Minibinder mutations against the Gracilibacillus regulator YdeE

Target sequence: MKKVKKDGFTAVGLIVKQDWEGLIREMPVKWDIFKNHVTEIENRKTNVMMDISLKQQHGIYTQFICAETDDHASVPNGMQMQKIPTHHYLHHLHHGSLVGIAETFGEMYQYGKDNGIELENMKIDIGYTIQGNETHHDLYIKITD

Starting binder sequence: METTTIKVRGYEFEFDVKFSPEDVERARRILDLGFKAAEGDDDLDEDDLLLLPGLNPSSLFNFRVYRVRKVDEEQ

The target was YdeE, a predicted AraC-type transcriptional regulator from Gracilibacillus, or possibly one domain of it. The 75-residue binder sat against two helical stretches of the target, one carrying Trp20, Ile24, Pro28 and Trp31, the other Val99, Ala102, Glu103, Phe105 and Tyr109. Target strands added polar residues, including Asp51, Lys123 and Asp125.

All structures and outcomes here were computed, and none was confirmed by experiment. Each variant was made from and compared with the baseline, the best design up to that point, and mutations were kept only when it was replaced. Mutation labels always refer to the binder.

I30G removed a side chain in the binder's first helix that rested on target Ala102. The prediction put this variant level with the baseline. Gly30 only grazed target Trp20, and binder Leu60 left target Val99, so neither lost contact seemed essential.

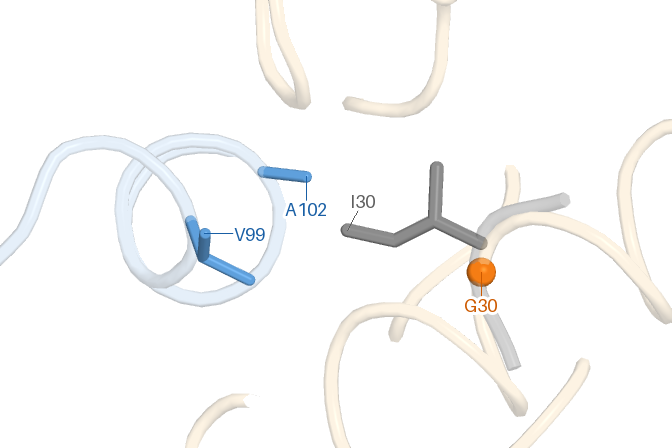
I30G beside target Val99 and Ala102, with the old side chain in gray, the new one in orange and target residues in blue. Each close-up shows one of several predicted models, with close polar atoms joined by dashes; the discussion ignores those that don't recur across predictions.

F63Q replaced a loop phenylalanine that lay against target Leu98. The calculation showed no real preference. The glutamine hardly reached Leu98, while binder Ser59 and Tyr66 gained hydrogen bonds to the target backbone. The ring was probably dispensable, or these bonds made up for it.

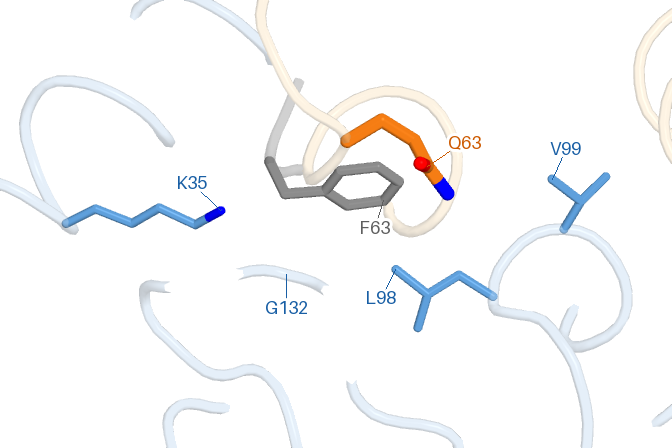
F63Q with target Lys35, Leu98 and Val99.

N56Q lengthened a loop residue that touched target Phe105 and hydrogen-bonded to target Asp125. It came out ahead in the prediction and became the baseline. Gln56 kept both interactions and also packed against target Asp51, Ile101 and Asp125. The extra methylene probably filled this partly greasy, partly acidic pocket better while retaining an amide for hydrogen bonding.

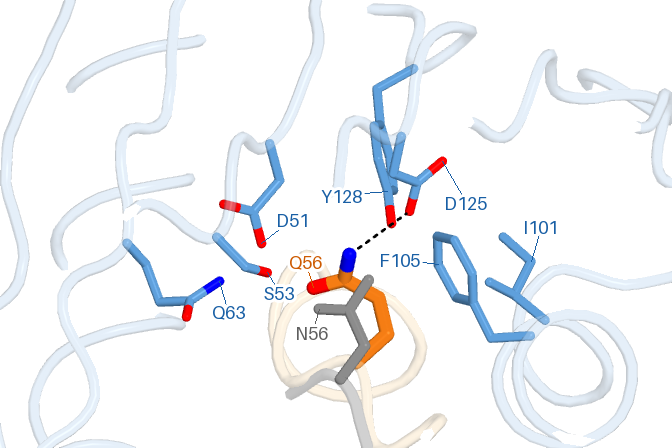
N56Q among target Asp51, Ile101, Phe105 and Asp125.

In the first helix, F35N took away a ring that covered target Trp20 and Ile24. The predicted result was essentially unchanged. Asn35 hydrogen-bonded to Trp20, which may have offset the lost hydrophobic contact.

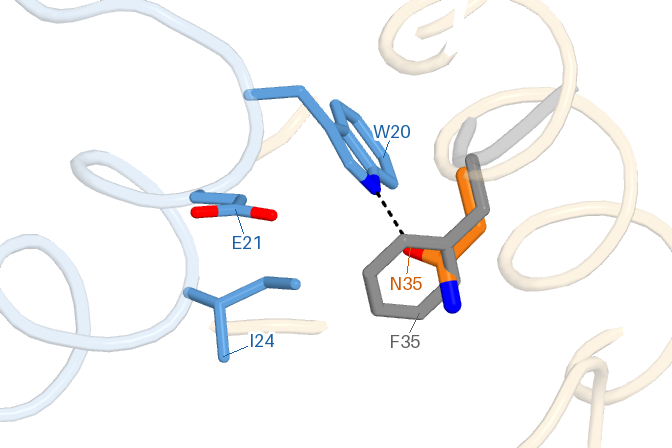
F35N next to target Trp20, Glu21 and Ile24.

The next variant combined R26K, G54I and L55W. Binder Arg26 had touched target Val99 and formed a salt bridge with Glu103, while binder Gly54 and Leu55 only brushed the target, near Phe105 and Tyr61 respectively. The calculation disfavored the combination. Lys26 kept the salt bridge but lost Val99. Ile54 met target Ala102, Phe105, Gly106 and Tyr109, and Trp55 met target Trp20, Leu23 and Tyr61. Binder Leu51 lost its hold on target Ala102 and Glu103, so the added bulk may have displaced existing packing, though no single mutation could be blamed.

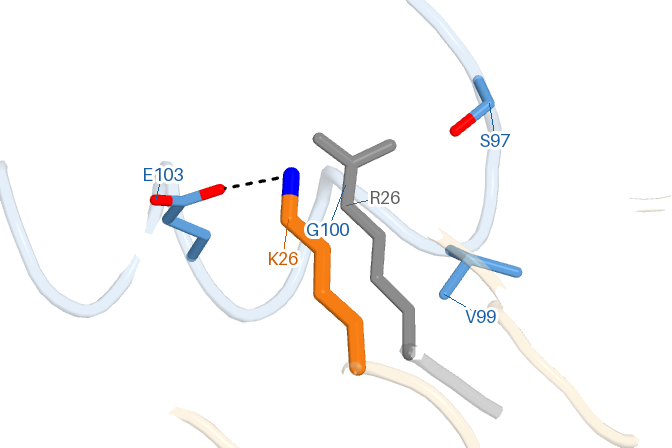
R26K with target Val99 and Glu103.

A38K, F61I and N62K were tried together. Binder Ala38 had touched target Trp20, and binder Phe61 had spanned target Trp20, Ile24, Met27 and Pro28. Binder Asn62 had lain against target Trp31 and Tyr128 and hydrogen-bonded to Lys35. This variant came out far behind in the prediction. Lys38 gained a salt bridge to target Glu21, but Ile61 reached only target Leu23 and Met27, and Lys62 lost the bonds to Lys35. Poorer hydrophobic coverage and a positive charge near that target lysine were both plausible causes.

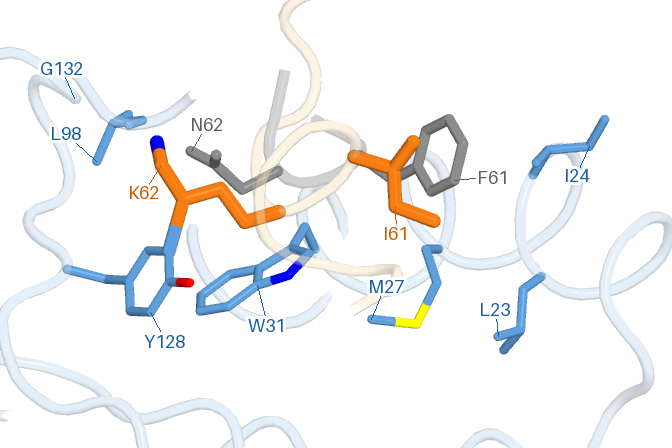
F61I and N62K with target Leu23, Ile24, Met27, Trp31 and Tyr128.

Q56H exchanged the glutamine that sat among target Asp51, Ile101, Phe105 and Asp125. The calculation rated the two about equally, and glutamine stayed. His56 preserved the packing and hydrogen-bonded to target Asp125 and Tyr128, suggesting that the pocket accepted either polar side chain of about this reach.

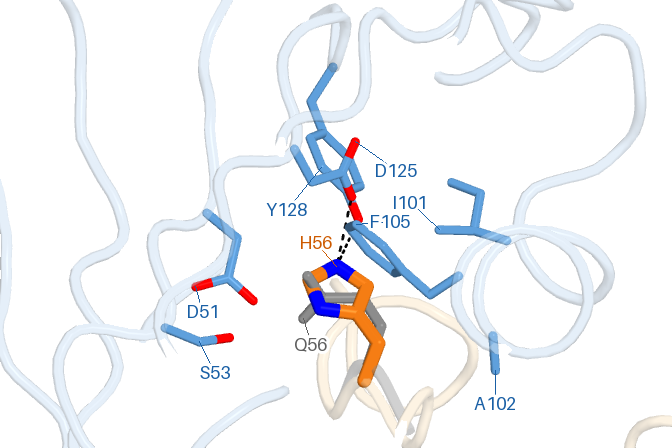
Q56H among target Asp51, Ile101, Phe105, Asp125 and Tyr128.

A27I enlarged a first-helix residue that had only slight contact with target Val99. It fell behind in the prediction. Ile27 did pack on Val99, but binder Phe19 lost that same partner and binder Asp23 lost its hydrogen bond to target Ser97. The branched side chain probably crowded a spot its neighbors already served.

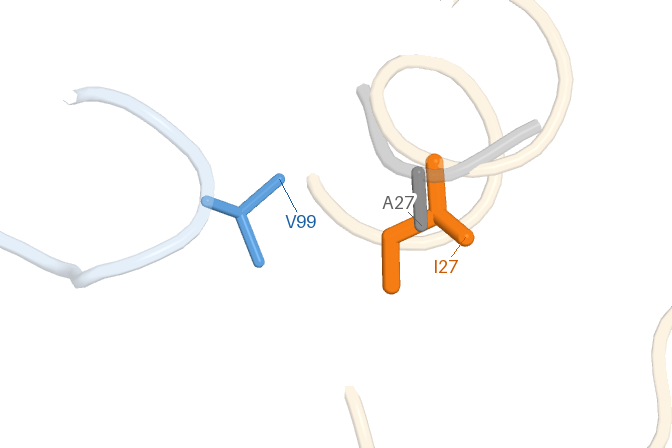
A27I beside target Val99.

F19R put a charged residue in place of the loop ring that lay on target Val99. The calculation disfavored it. Arg19 found no stable partner on the target, and binder Gln56 lost target Ile101. Arginine was likely a poor substitute against a nonpolar valine.

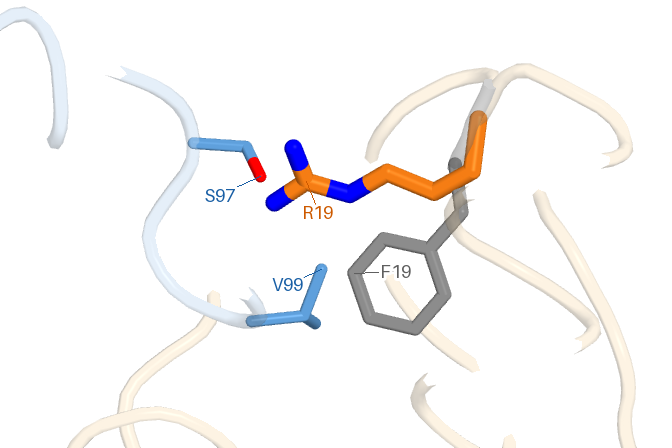
F19R near target Ser97 and Val99.

L55I changed the branching of a loop leucine that just skimmed target Tyr61, Ala102 and Lys123. The prediction placed it ahead, making it the new baseline. Ile55 packed on target Trp20, and its backbone hydrogen-bonded to target Lys123. Branching closer to the main chain may have settled the loop in a shape that allowed both.

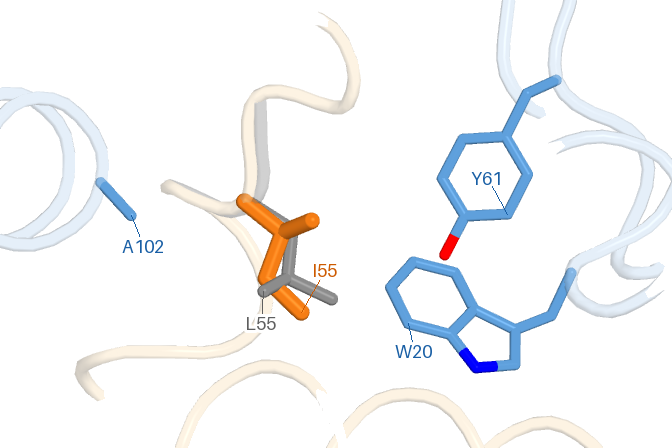
L55I with target Trp20, Tyr61 and Ala102.

Another variant carried D23G, A27G and I55L. Binder Asp23 had bonded to target Ser97 and touched Val99, binder Ala27 had grazed Val99, and binder Ile55 had engaged target Trp20 and Lys123. The calculation strongly disfavored this set. Both glycines barely met Val99, and Leu55 gave up the isoleucine's contacts. Undoing L55I probably explained part of the drop, and two glycines may also have loosened the first helix.

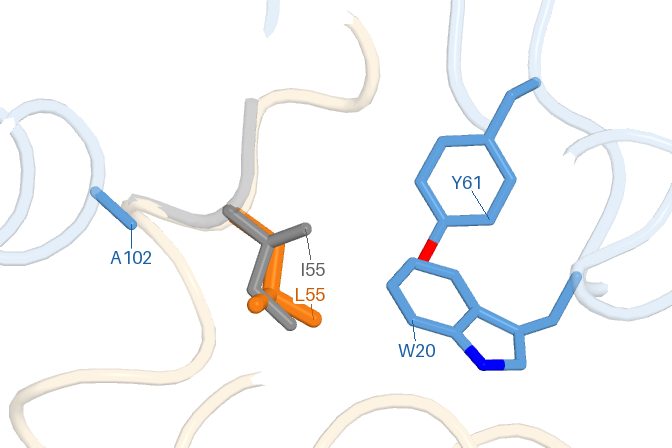
I55L with target Trp20, Tyr61 and Ala102.

F15Y, P53E and F63A came as a group. Binder Phe15, on a strand, had no lasting target contact. Binder Pro53, in the second helix, touched target Tyr109 and bonded through its backbone to target Lys123, while binder Phe63 lay on target Leu98. The variant was favored by the calculation, and all three mutations entered the baseline. Tyr15 stayed clear of the target, Glu53 kept the proline's contacts, and Ala63 only skirted the target surface near Trp31. Elsewhere, binder Leu50 gained target Tyr109, and binder Gln56 and Ser58 gained hydrogen bonds to target Ser53 and Asp51 respectively. The loop may have seated better, but the credit could not be divided.

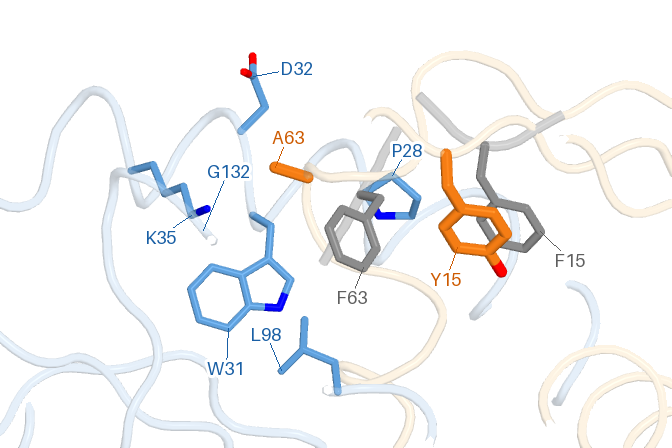
F63A and F15Y with target Pro28, Trp31, Lys35 and Leu98.

D23E, R26Y and I55Y altered the binder residues that bonded to target Ser97, Glu103 and Lys123, respectively. Together they landed far behind in the prediction. Glu23 kept the aspartate's contacts. Tyr26 still touched Glu103 but lost the salt bridge and target Val99, and Tyr55 reached target Trp20 without the backbone bond to Lys123. Those two polar losses were the likeliest causes, although neither was tested alone.

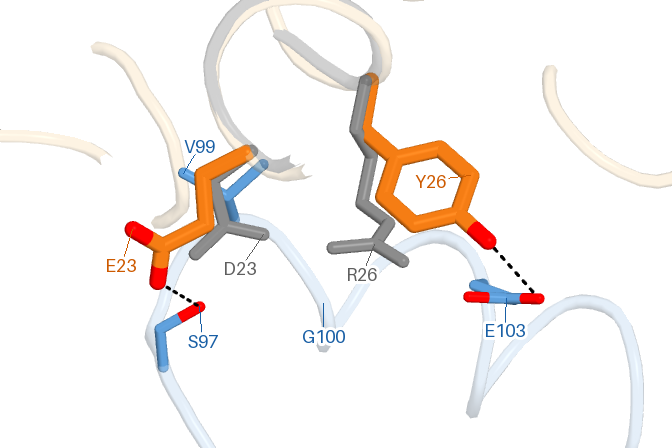
R26Y and D23E with target Ser97, Val99 and Glu103.

In the variant with L50M, P57G and V68I, the outgoing binder residues were Leu50 on target Tyr109 and Gln110, Pro57 on target Leu23, Met27 and Gln63, and Val68 on target Ile24. It was disfavored by the calculation. Met50 traded Tyr109 for target Gly106, Ile68 added target Pro28, and Gly57 made only faint contact. Binder Arg26 also lost its packing. Removing the proline may have cost both surface contact and loop rigidity.

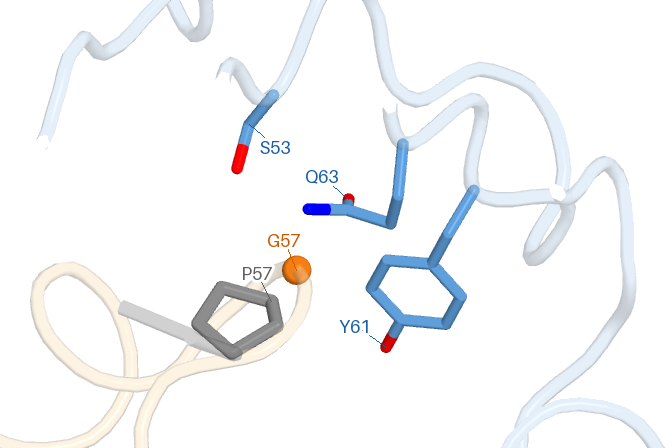
P57G near target Ser53, Tyr61 and Gln63, with the old binder overlaid on the new pose.

D23E appeared again, with I30M and Q56S. Binder Asp23 had contacted target Ser97 and Val99, and binder Ile30 target Ala102. Binder Gln56 had filled its pocket, by then hydrogen-bonding to target Ser53 and Gln63. The prediction put the variant behind. Glu23 and Met30 retained their partners, whereas Ser56 touched only target Phe105 and bonded to Asp125. Serine was probably too short, in line with the earlier preference for glutamine over asparagine.

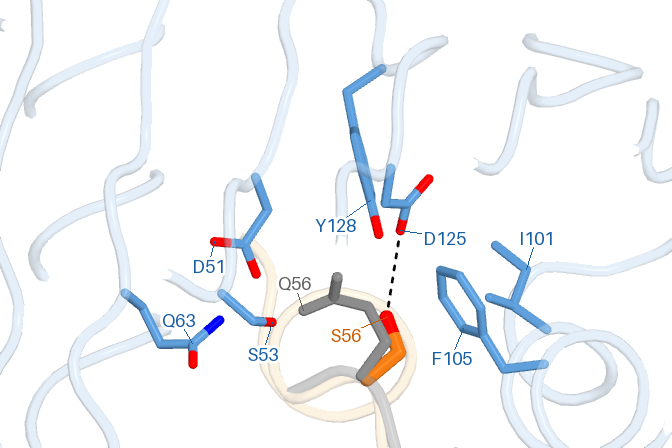
Q56S among target Asp51, Ser53, Gln63, Phe105 and Asp125.

V65L extended a loop residue resting on target Pro28. The calculation favored it, and the baseline took on the leucine. Leu65 had the same partner, and binder Leu60 regained target Val99, although binder Tyr11 lost a hydrogen bond to target Glu21. The longer side chain may have covered the proline better, but the contacts did not clearly explain the gain.

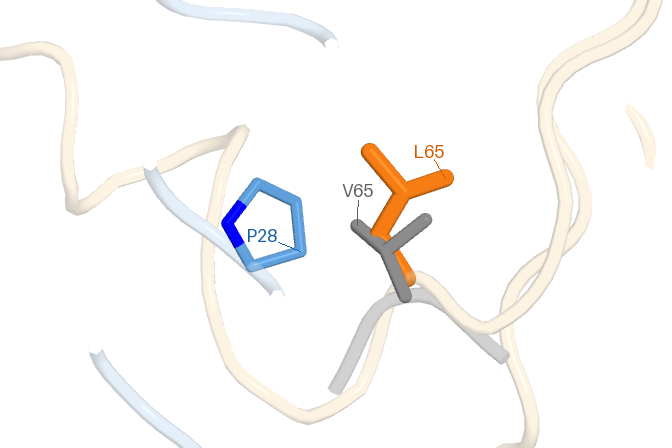
V65L against target Pro28.

L65A then trimmed that leucine on target Pro28 to a methyl group. This came out behind in the prediction. Ala65 made no consistent target contact, supporting the idea that the position needed enough nonpolar length to reach the proline.

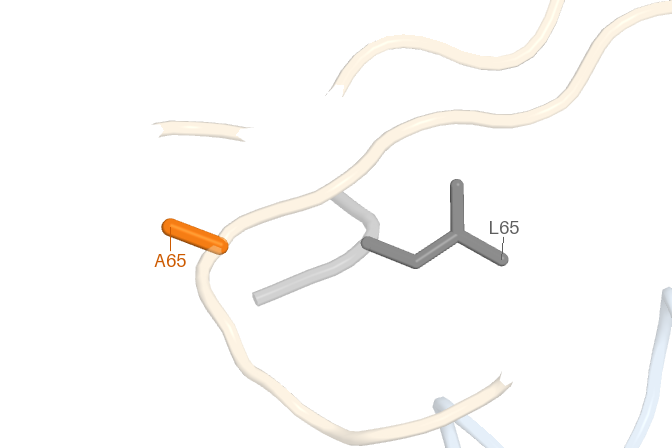
L65A with the old binder overlaid on the new pose and no target residue close enough to be drawn.

G54Y added a ring where the binder's second helix passed lightly over target Ala102, Phe105, Gly106 and Tyr109. The calculation preferred the baseline. Tyr54 packed against the last three, but binder Ile30 lost Ala102 and binder Leu50 lost target Tyr109 and Gln110. As with the variant containing G54I, bulk here seemed to push neighboring residues off the target.

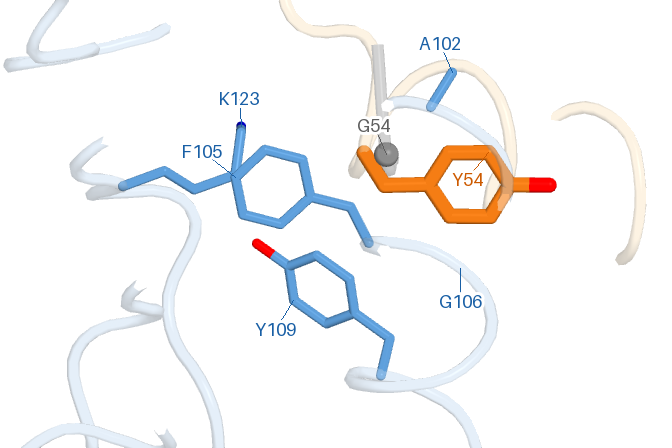
G54Y with target Ala102, Phe105, Gly106 and Tyr109.

S59D charged a loop residue that sat loosely by target Leu98, Val99, Ile101 and Tyr128. It finished behind in the prediction. The binder shifted, with Asp59 touching target Ala102 and forming a salt bridge to target Lys123, while binder Arg26 and Ile30 lost their packing. A carboxylate probably suited the largely nonpolar surroundings poorly, and the new ion pair did not compensate.

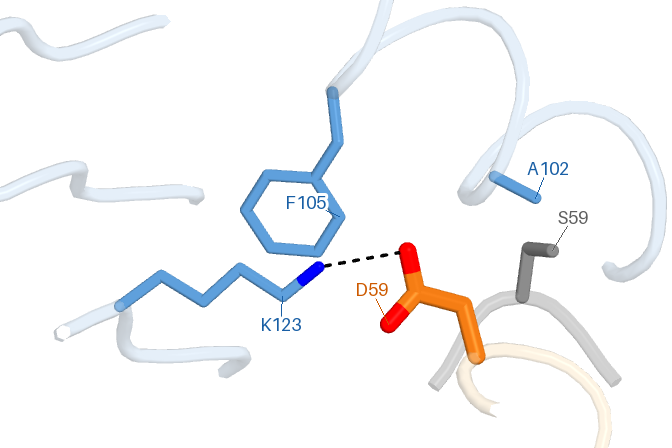
S59D with target Ala102, Phe105 and Lys123, the old binder overlaid on the new pose.

The best design overall carried F15Y, P53E, L55I, N56Q, F63A and V65L. It came out far ahead of the starting binder in the prediction, with a confidently modelled interface.

Final binder sequence: METTTIKVRGYEFEYDVKFSPEDVERARRILDLGFKAAEGDDDLDEDDLLLLEGIQPSSLFNARLYRVRKVDEEQ

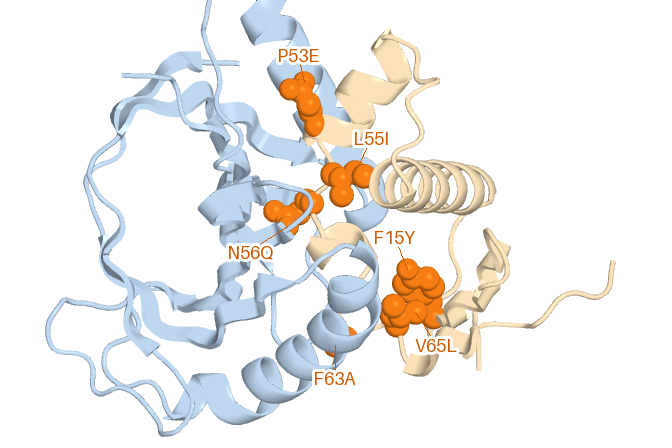
The final complex, with the target in pale blue, the binder in pale orange and side chains that differ from the start as orange spheres.

Overall, the predictions favored an interface centered on the binder loop from position 55 to 65. Single mutations supported isoleucine at 55 against target Trp20, glutamine or histidine at 56 in the pocket by target Phe105 and Asp125, and leucine at 65 on target Pro28. Binder Phe19 on target Val99 was also worth keeping. Combined mutations gave weaker support to binder Pro57 and Phe61 on the target's hydrophobic helix face, Arg26 paired with target Glu103, and Asp23 bonded to target Ser97. Binder Ser58 bonded to target Trp31 and Asp51 in both the starting and final models but was never varied.

Binder positions 30, 35 and 63 tolerated smaller or more polar residues. The calculations argued against bulk at 27 and 54, arginine at 19, aspartate at 59, and short side chains at 56 and 65. New contacts often failed to help when they came at the expense of those made by neighboring residues.